Q: What chemical problem does this site pose for a binder?

A: The target is a bacterial HTH LytTR-type domain-containing protein. Its largely helical site mixes greasy side chains with acids, bases and amides, so a binder must cover nonpolar surface without stranding polar groups away from water.

Q: The target sequence is: MSSKVLIISNANELVRVKPERIVYVESDGNYSTMVLHDKTEHVFTMNLAHCQQMMEDQLGKEAMTFIRIGKSLIVNRAYIFKINVNKQQLVMSNMEVNQAFTLQASKEALKQLKTLIESEKEGKL

The starting nanobody is: QVQLQESGGGLVQAGGSLRLSCAASGSVISKGNVTWYRQAPGKQREWVATMDVLALTFYASSVEGRFTLSRDNAKNTVYLQMNSLKPEDTAVYYCNLLTRSGDYWGQGTQVTVSS

Predicted starting complex, target first:
Amino acid sequence: MSSKVLIISNANELVRVKPERIVYVESDGNYSTMVLHDKTEHVFTMNLAHCQQMMEDQLGKEAMTFIRIGKSLIVNRAYIFKINVNKQQLVMSNMEVNQAFTLQASKEALKQLKTLIESEKEGKL
Amino acid sequence: QVQLQESGGGLVQAGGSLRLSCAASGSVISKGNVTWYRQAPGKQREWVATMDVLALTFYASSVEGRFTLSRDNAKNTVYLQMNSLKPEDTAVYYCNLLTRSGDYWGQGTQVTVSS
């Protein structure tokens, strides 16, 4: 369990969230939607590049659990359950929470993610 | 521990180009996010560009289209190609490598763009 929290603040609002509750962030270019383990959502006015930078600034090396895939997604690697490249499908799940999230991503982005995960297993040998 | 060394800075006229290098000790450059920051005197450090562990690149709006990241894994080095340089690009440029095991910084390299 991490002791760090992510703080998203503006002139009118402050949101505090523990990183392990975040399943993914999806962006439409100007707005990002953070989706939590219980499927609640928080929308904020930040593009995905700034969102990733904010996570790195606040979380340090703990931010490395979050991986940007393609132009529109940041995913929490702890929730990655299944990658199907041919179906362009990424299934996010945490069995302790009993929630599943099915995401779409390009074949190329999913191939790269699959390779990264595979190389981490081999690098630990 | 991982050590980072920036190089390639210098004085250049507006419109010119420079290529910065960030070399890491050991074979670790591909195991984390490599980020360039810059800081001008009296200003806050500014994010410039990042290459993540999937080799995806993203850039601050002020440099997008002019700066390009690339990586040479054999040399354990990330490059920042800076084209169409402007006086406002003048700063000390810092390389950061963020991995699951550590957060590493170089010493910085000065870039000065004259008008």

How should I read the results?

A: Structures and binding effects alike are computed, not measured, and may be mistaken. Numbering runs sequentially along each chain, without an antibody scheme. Each candidate is compared with the working design, the best so far.

Q: The binder's Leu98, in CDR3, rests against the target's Glu56, Gly60, Lys61 and Met64. How would binding shift with Leu98→Met?

A: It would likely weaken, so leucine stays. No reliable pose emerges to show what the more flexible methionine does.

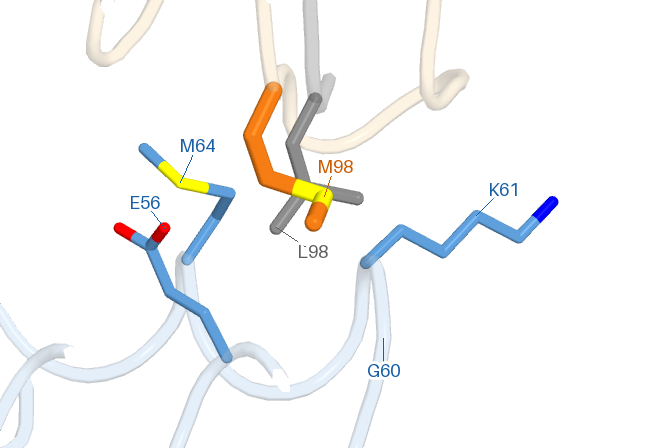
Leu98→Met is shown with the old side chain gray, the new one orange, and the target's Glu56, Gly60, Lys61 and Met64 blue. Each close-up shows one of several predicted models, with close polar atoms joined by dashes; the discussion ignores those that don't recur across predictions.

Q: Next door, Thr99 grazes the target's Lys61 and Met64. Does the nanobody bind better with Thr99→Trp?

A: No, it is predicted to bind far worse. The complex cannot be modelled with confidence, though the bulky indole may simply lack room.

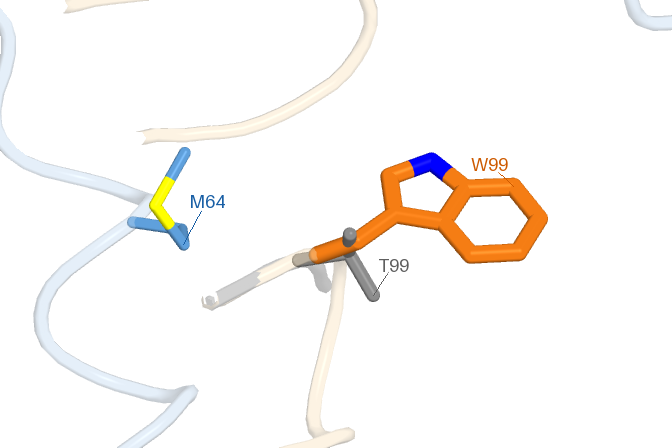
Thr99→Trp is laid onto the earlier design's pose beside the target's Met64.

Q: The binder's Ser30 in CDR1 and Ala55 in CDR2 have no lasting contacts, while CDR2's Phe58 lies against the target's Ala49, Gln52 and Arg68. Is a candidate with Ser30→Gly, Ala55→Gly and Phe58→Arg stronger or weaker?

A: Stronger, by prediction, and all three edits carry forward. Arg58 still meets the target's Ala49 and Gln52, adding a hydrogen bond to Gln52 and a salt bridge with Glu56. Charge pairing plausibly helps, although the glycines, which make no steady contact, could contribute through loop shape.

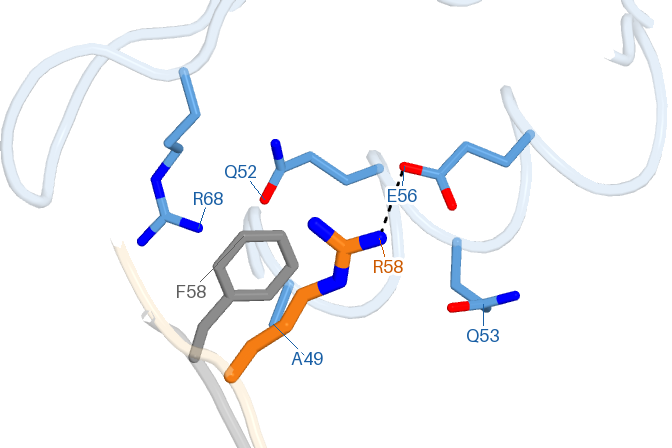
Phe58→Arg appears with the target's Ala49, Gln52, Gln53, Glu56 and Arg68.

Q: In this background, the binder's Leu98 still touches the target's Glu56, Gly60, Lys61 and Met64. What do you predict for Leu98→Met now?

A: Probably stronger engagement, and it joins the working design. Met98 keeps those contacts except Glu56. The binder's Lys31 reaches the target's Lys124, and its Asp52 gains a hydrogen bond to the target's Gln52, while framework Trp47 loses one to the target's Gln53. Perhaps methionine fits better once Arg58 engages Glu56: an edit's effect can reverse when its surroundings change.

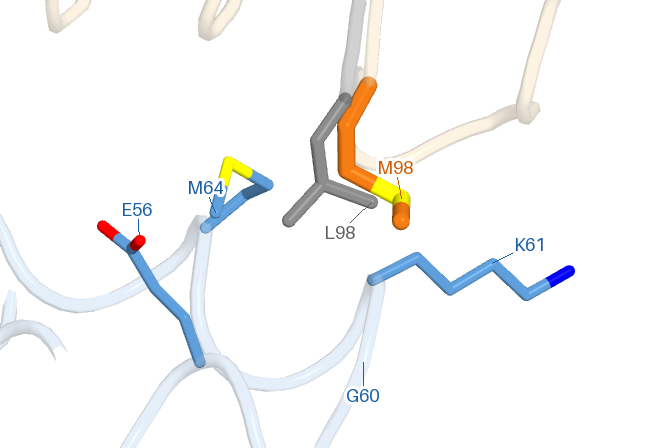
Leu98→Met appears with the target's Glu56, Gly60, Lys61 and Met64.

Q: CDR1's Lys31 hydrogen-bonds to the target's Ser119, through both backbone and side chain, and leans on its Lys124. How would Lys31→Thr shift binding?

A: It would probably not shift, and lysine stays. Thr31 has no persistent contact, suggesting that those bonds are worth little, perhaps because water can replace them.

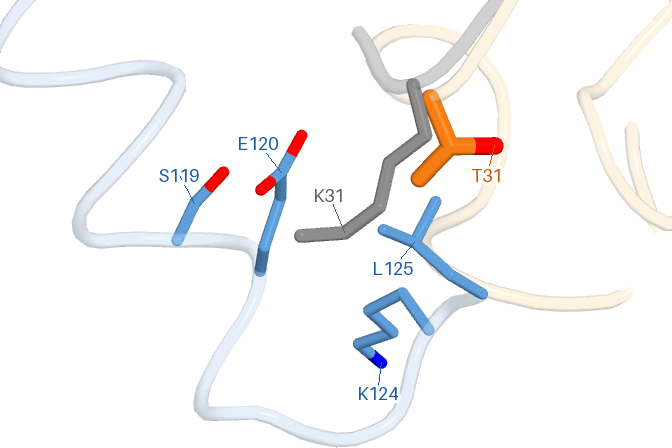
Lys31→Thr appears with the target's Ser119, Glu120, Lys124 and Leu125.

Q: Alongside those Lys31 contacts, the binder's Arg58 engages the target's Ala49, Gln52, Gln53 and Glu56, and Met98 covers the target's Gly60, Lys61 and Met64. Is binding better with Lys31→Arg, Arg58→Phe and Met98→Leu?

A: No, it is computed to be far worse. Arg31 finds no steady partner, Phe58 touches the target's Ala49 and Arg68, and Leu98 regains its original contacts. The binder's Asp52 also loses its hydrogen bond. Dismantling the polar network around position 58 is a likely cause, though the edits are not separated.

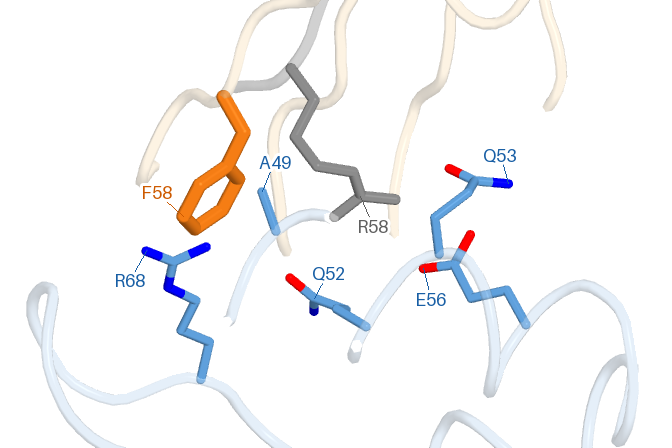
Arg58→Phe appears with the target's Ala49, Gln52, Gln53, Glu56 and Arg68.

Q: CDR3's Ser101 only brushes the target's Lys61 and Leu125. Does Ser101→Ala make a stronger binder or a weaker one?

A: Neither; predicted binding is about equivalent, and serine remains. Alanine just skims the target's Lys61, so the hydroxyl seems dispensable.

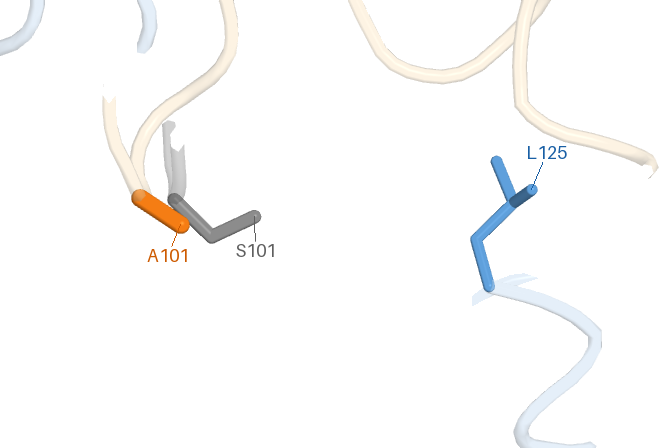
Ser101→Ala appears beside the target's Leu125.

Q: CDR1's Asn33 hydrogen-bonds to the target's Glu56 and touches its Met64. CDR3's Arg100 lies against the target's Met64 and like-charged Arg77, forming a salt bridge with Glu120. Predict the consequence of Asn33→Asp with Arg100→Ile.

A: Probably much weaker engagement, with no dependable pose. Aspartate would bring a negative charge toward the target's Glu56, and isoleucine cannot pair with Glu120. Either could be responsible.

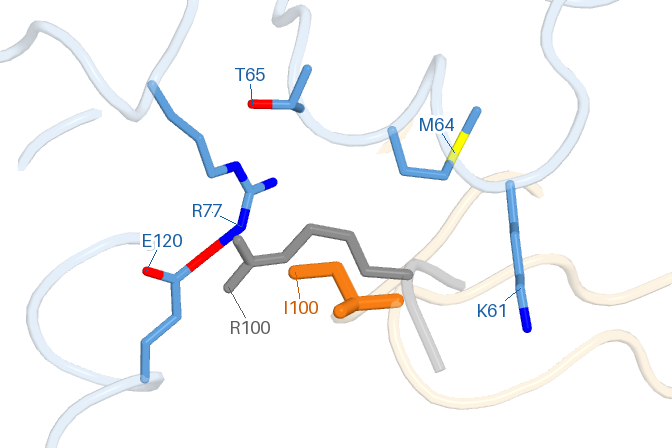
Arg100→Ile is laid onto the earlier pose among the target's Lys61, Met64, Thr65, Arg77 and Glu120.

Q: CDR2's Leu54 nestles against the target's Ile67, Gln112 and Leu116. The binder's Thr99 remains peripheral, and its Arg100 holds that salt bridge. What would Leu54→Tyr, Thr99→Val and Arg100→Asn do to binding?

A: It would likely weaken greatly. The new contacts are too uncertain to read, but tyrosine may crowd the greasy patch, and asparagine lacks arginine's reach and charge. Valine's share is unknown.

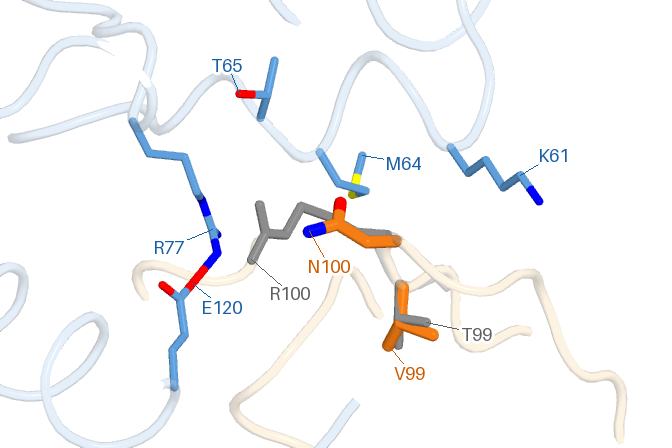
Arg100→Asn and Thr99→Val are laid onto the earlier pose near the target's Lys61, Met64, Thr65, Arg77 and Glu120.

Q: With the binder's Asn33 bonded to the target's Glu56, and Leu54 on that greasy patch, do Asn33→Tyr and Leu54→Gln improve binding?

A: No, the prediction is far worse, without a trustworthy pose. Tyrosine may be too large to reproduce asparagine's bond, while glutamine would put a polar amide against hydrocarbon.

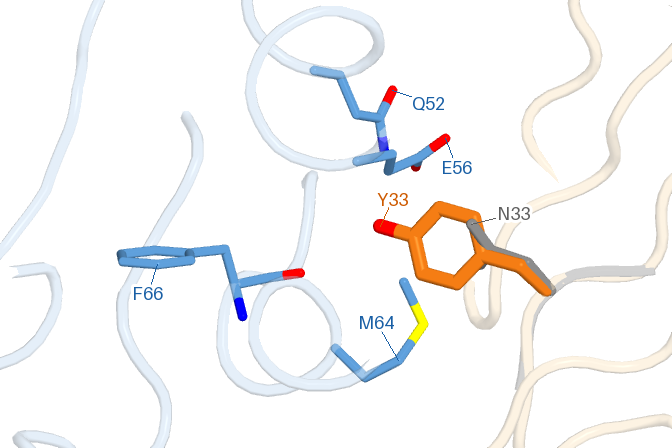
Asn33→Tyr is laid onto the earlier pose with the target's Gln52, Glu56, Met64 and Phe66.

Q: CDR1's Val34 has no regular contact, and CDR2's Leu56 leans on the target's Arg68. Which describes Val34→Thr with Leu56→Gly, stronger or weaker?

A: A stronger binder, as modelled, and both edits enter the working design. Neither new residue holds a contact. The binder's Val53 now reaches the target's Ile67, while its Lys31 leaves the target's Lys124. Glycine may let CDR2 settle closer, but neither edit can be credited alone.

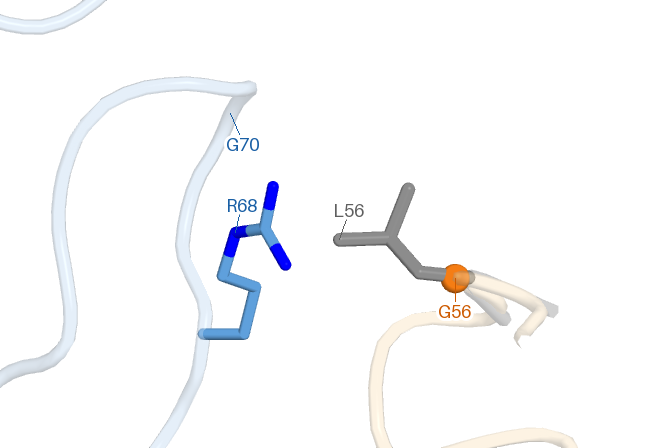
Leu56→Gly appears with the target's Arg68 and Gly70.

Q: The binder's Arg58 bonds with the target's Gln52, Gln53 and Glu56, while CDR3's Gly102 scarcely reaches the target's Lys61. What should Arg58→Tyr with Gly102→Asn do to engagement?

A: Probably weaken it sharply. Tyr58 sits against the target's Ala49 and Arg68, and Asn102 stays marginal. Framework Tyr37 and Trp47 gain hydrogen bonds to the target's Gln53, as does the binder's Ser101 backbone to the target's Lys61. These apparently cannot offset losing the salt bridge, the binder's Asp52 bond and Val53's contact with the target's Ile67.

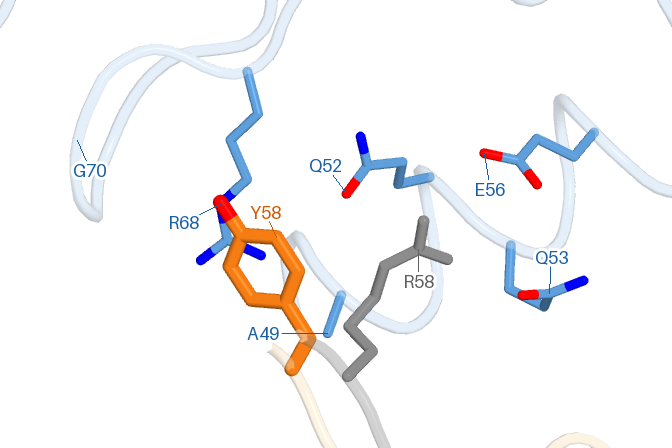
Arg58→Tyr appears with the target's Ala49, Gln52, Gln53, Glu56, Arg68 and Gly70.

Q: Starting from the same arginine contacts, how would binding shift with Arg58→Ile alone?

A: It would likely become far weaker. Isoleucine touches only the target's Ala49. This isolates position 58, and suggests that nonpolar contact cannot substitute for a long side chain that donates hydrogen bonds and pairs with an acid.

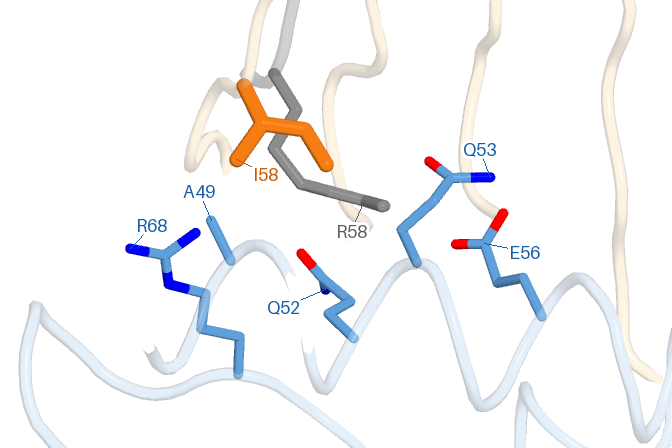
Arg58→Ile appears with the target's Ala49, Gln52, Gln53, Glu56 and Arg68.

Q: CDR2's Asp52 hydrogen-bonds to the target's Gln52, and Leu54 contacts the target's Ile67, Gln112 and Leu116. Is binding better with Asp52→Glu and Leu54→Ile?

A: No, it is expected to be far worse. Glu52 trades that bond for a salt bridge with the target's Arg68, and Ile54 exchanges the target's Leu116 for Leu113. Framework Trp47 comes off the target's Gln53. Both edits preserve chemical class, so length or branching probably matters here.

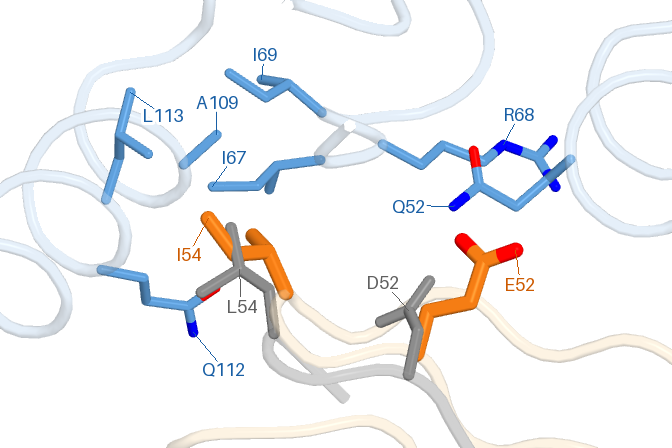
Leu54→Ile and Asp52→Glu appear with the target's Gln52, Ile67, Arg68, Ile69, Ala109, Gln112 and Leu113.

Q: The binder's Asp52 and Arg58 both hydrogen-bond to the target's Gln52. Is a candidate with Asp52→Trp and Arg58→Gly stronger or weaker?

A: Much weaker, in the prediction. Trp52 spreads over the target's Ala49, Gln52 and Arg68, while Gly58 hardly reaches Ala49. Framework Tyr37 and Trp47 bond to the target's Gln53, and the binder's Val53 leaves the target's Ile67. Aromatic coverage seemingly does not replace the lost polar pairings.

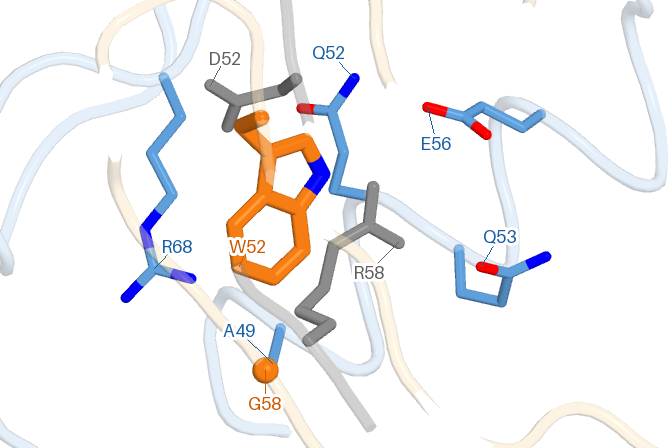
Asp52→Trp and Arg58→Gly appear with the target's Ala49, Gln52, Gln53, Glu56 and Arg68.

Q: The binder's Lys31 now rests on the target's Leu125, Arg58 holds its polar network, and Met98 covers the target's Gly60, Lys61 and Met64. Predict the effect of Lys31→Arg, Arg58→Ser and Met98→Leu.

A: Probably weaker engagement. Arg31 grazes the target's Met64 and Lys124, and Leu98 adds contact with the target's Glu56. The binder's Ser58 and Thr50 hydrogen-bond to the target's Arg68 and Gln53, respectively. That may partly compensate for losing the salt bridge, the binder's Asp52 bond and Val53's contact with the target's Ile67.

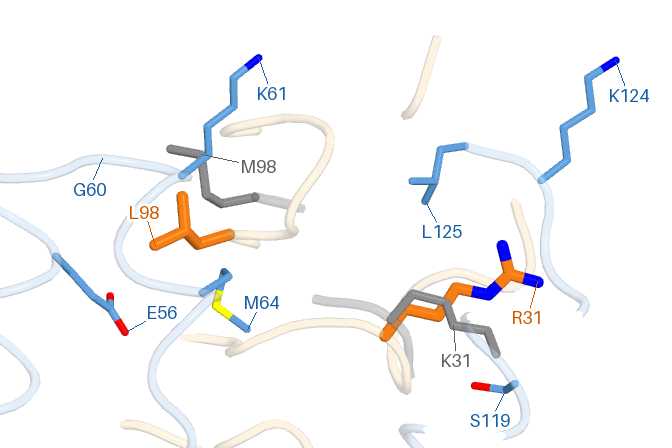
Met98→Leu and Lys31→Arg appear with the target's Glu56, Gly60, Lys61, Met64, Ser119, Lys124 and Leu125.

Q: The binder's Asp52 and Arg100 pair with the target's Gln52 and Glu120, respectively, and Gly102 skims the target's Lys61. How would binding respond to Asp52→Asn, Arg100→Gly and Gly102→Asn?

A: It would likely weaken a great deal, and no credible pose results. Removing arginine's salt bridge and packing is a plausible cause, but either asparagine could contribute.

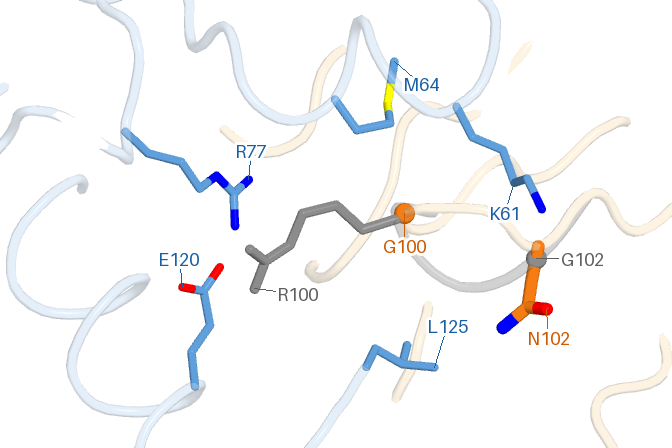
Arg100→Gly and Gly102→Asn are laid onto the earlier pose with the target's Lys61, Met64, Arg77, Glu120 and Leu125.

Q: Which design comes out best overall?

A: The one carrying Ser30→Gly, Val34→Thr, Ala55→Gly, Leu56→Gly, Phe58→Arg and Leu98→Met. It is predicted to bind far better than the start, with a confidently modelled interface.

Its sequence is: QVQLQESGGGLVQAGGSLRLSCAASGSVIGKGNTTWYRQAPGKQREWVATMDVLGGTRYASSVEGRFTLSRDNAKNTVYLQMNSLKPEDTAVYYCNLMTRSGDYWGQGTQVTVSS

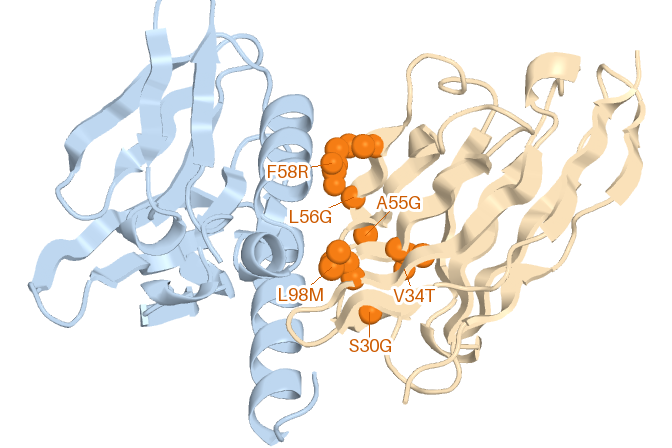
The whole final complex shows the target in pale blue and the binder in pale orange, with side chains that differ from the start as orange spheres.

Q: What does this target want from a binder?

A: Most clearly, the predictions favor arginine at binder position 58, reaching the target's Gln52, Gln53 and Glu56, supported by the binder's short polar Asp52 and Asn33. They favor aliphatic Val53 and Leu54 against the target's Ile67 and Leu116. In CDR3, they favor Met98 over the target's Met64, in the background containing Arg58, and Arg100 paired with the target's Glu120. Evidence for binder positions 33, 52, 54 and 100 comes only from combined edits, whereas 31 and 101 each tolerate a smaller residue.

The predictions argue against tryptophan at binder position 99, against assuming that conservative swaps in CDR2 are harmless, and above all against giving up Arg58's polar network for nonpolar bulk or scattered hydrogen bonds elsewhere.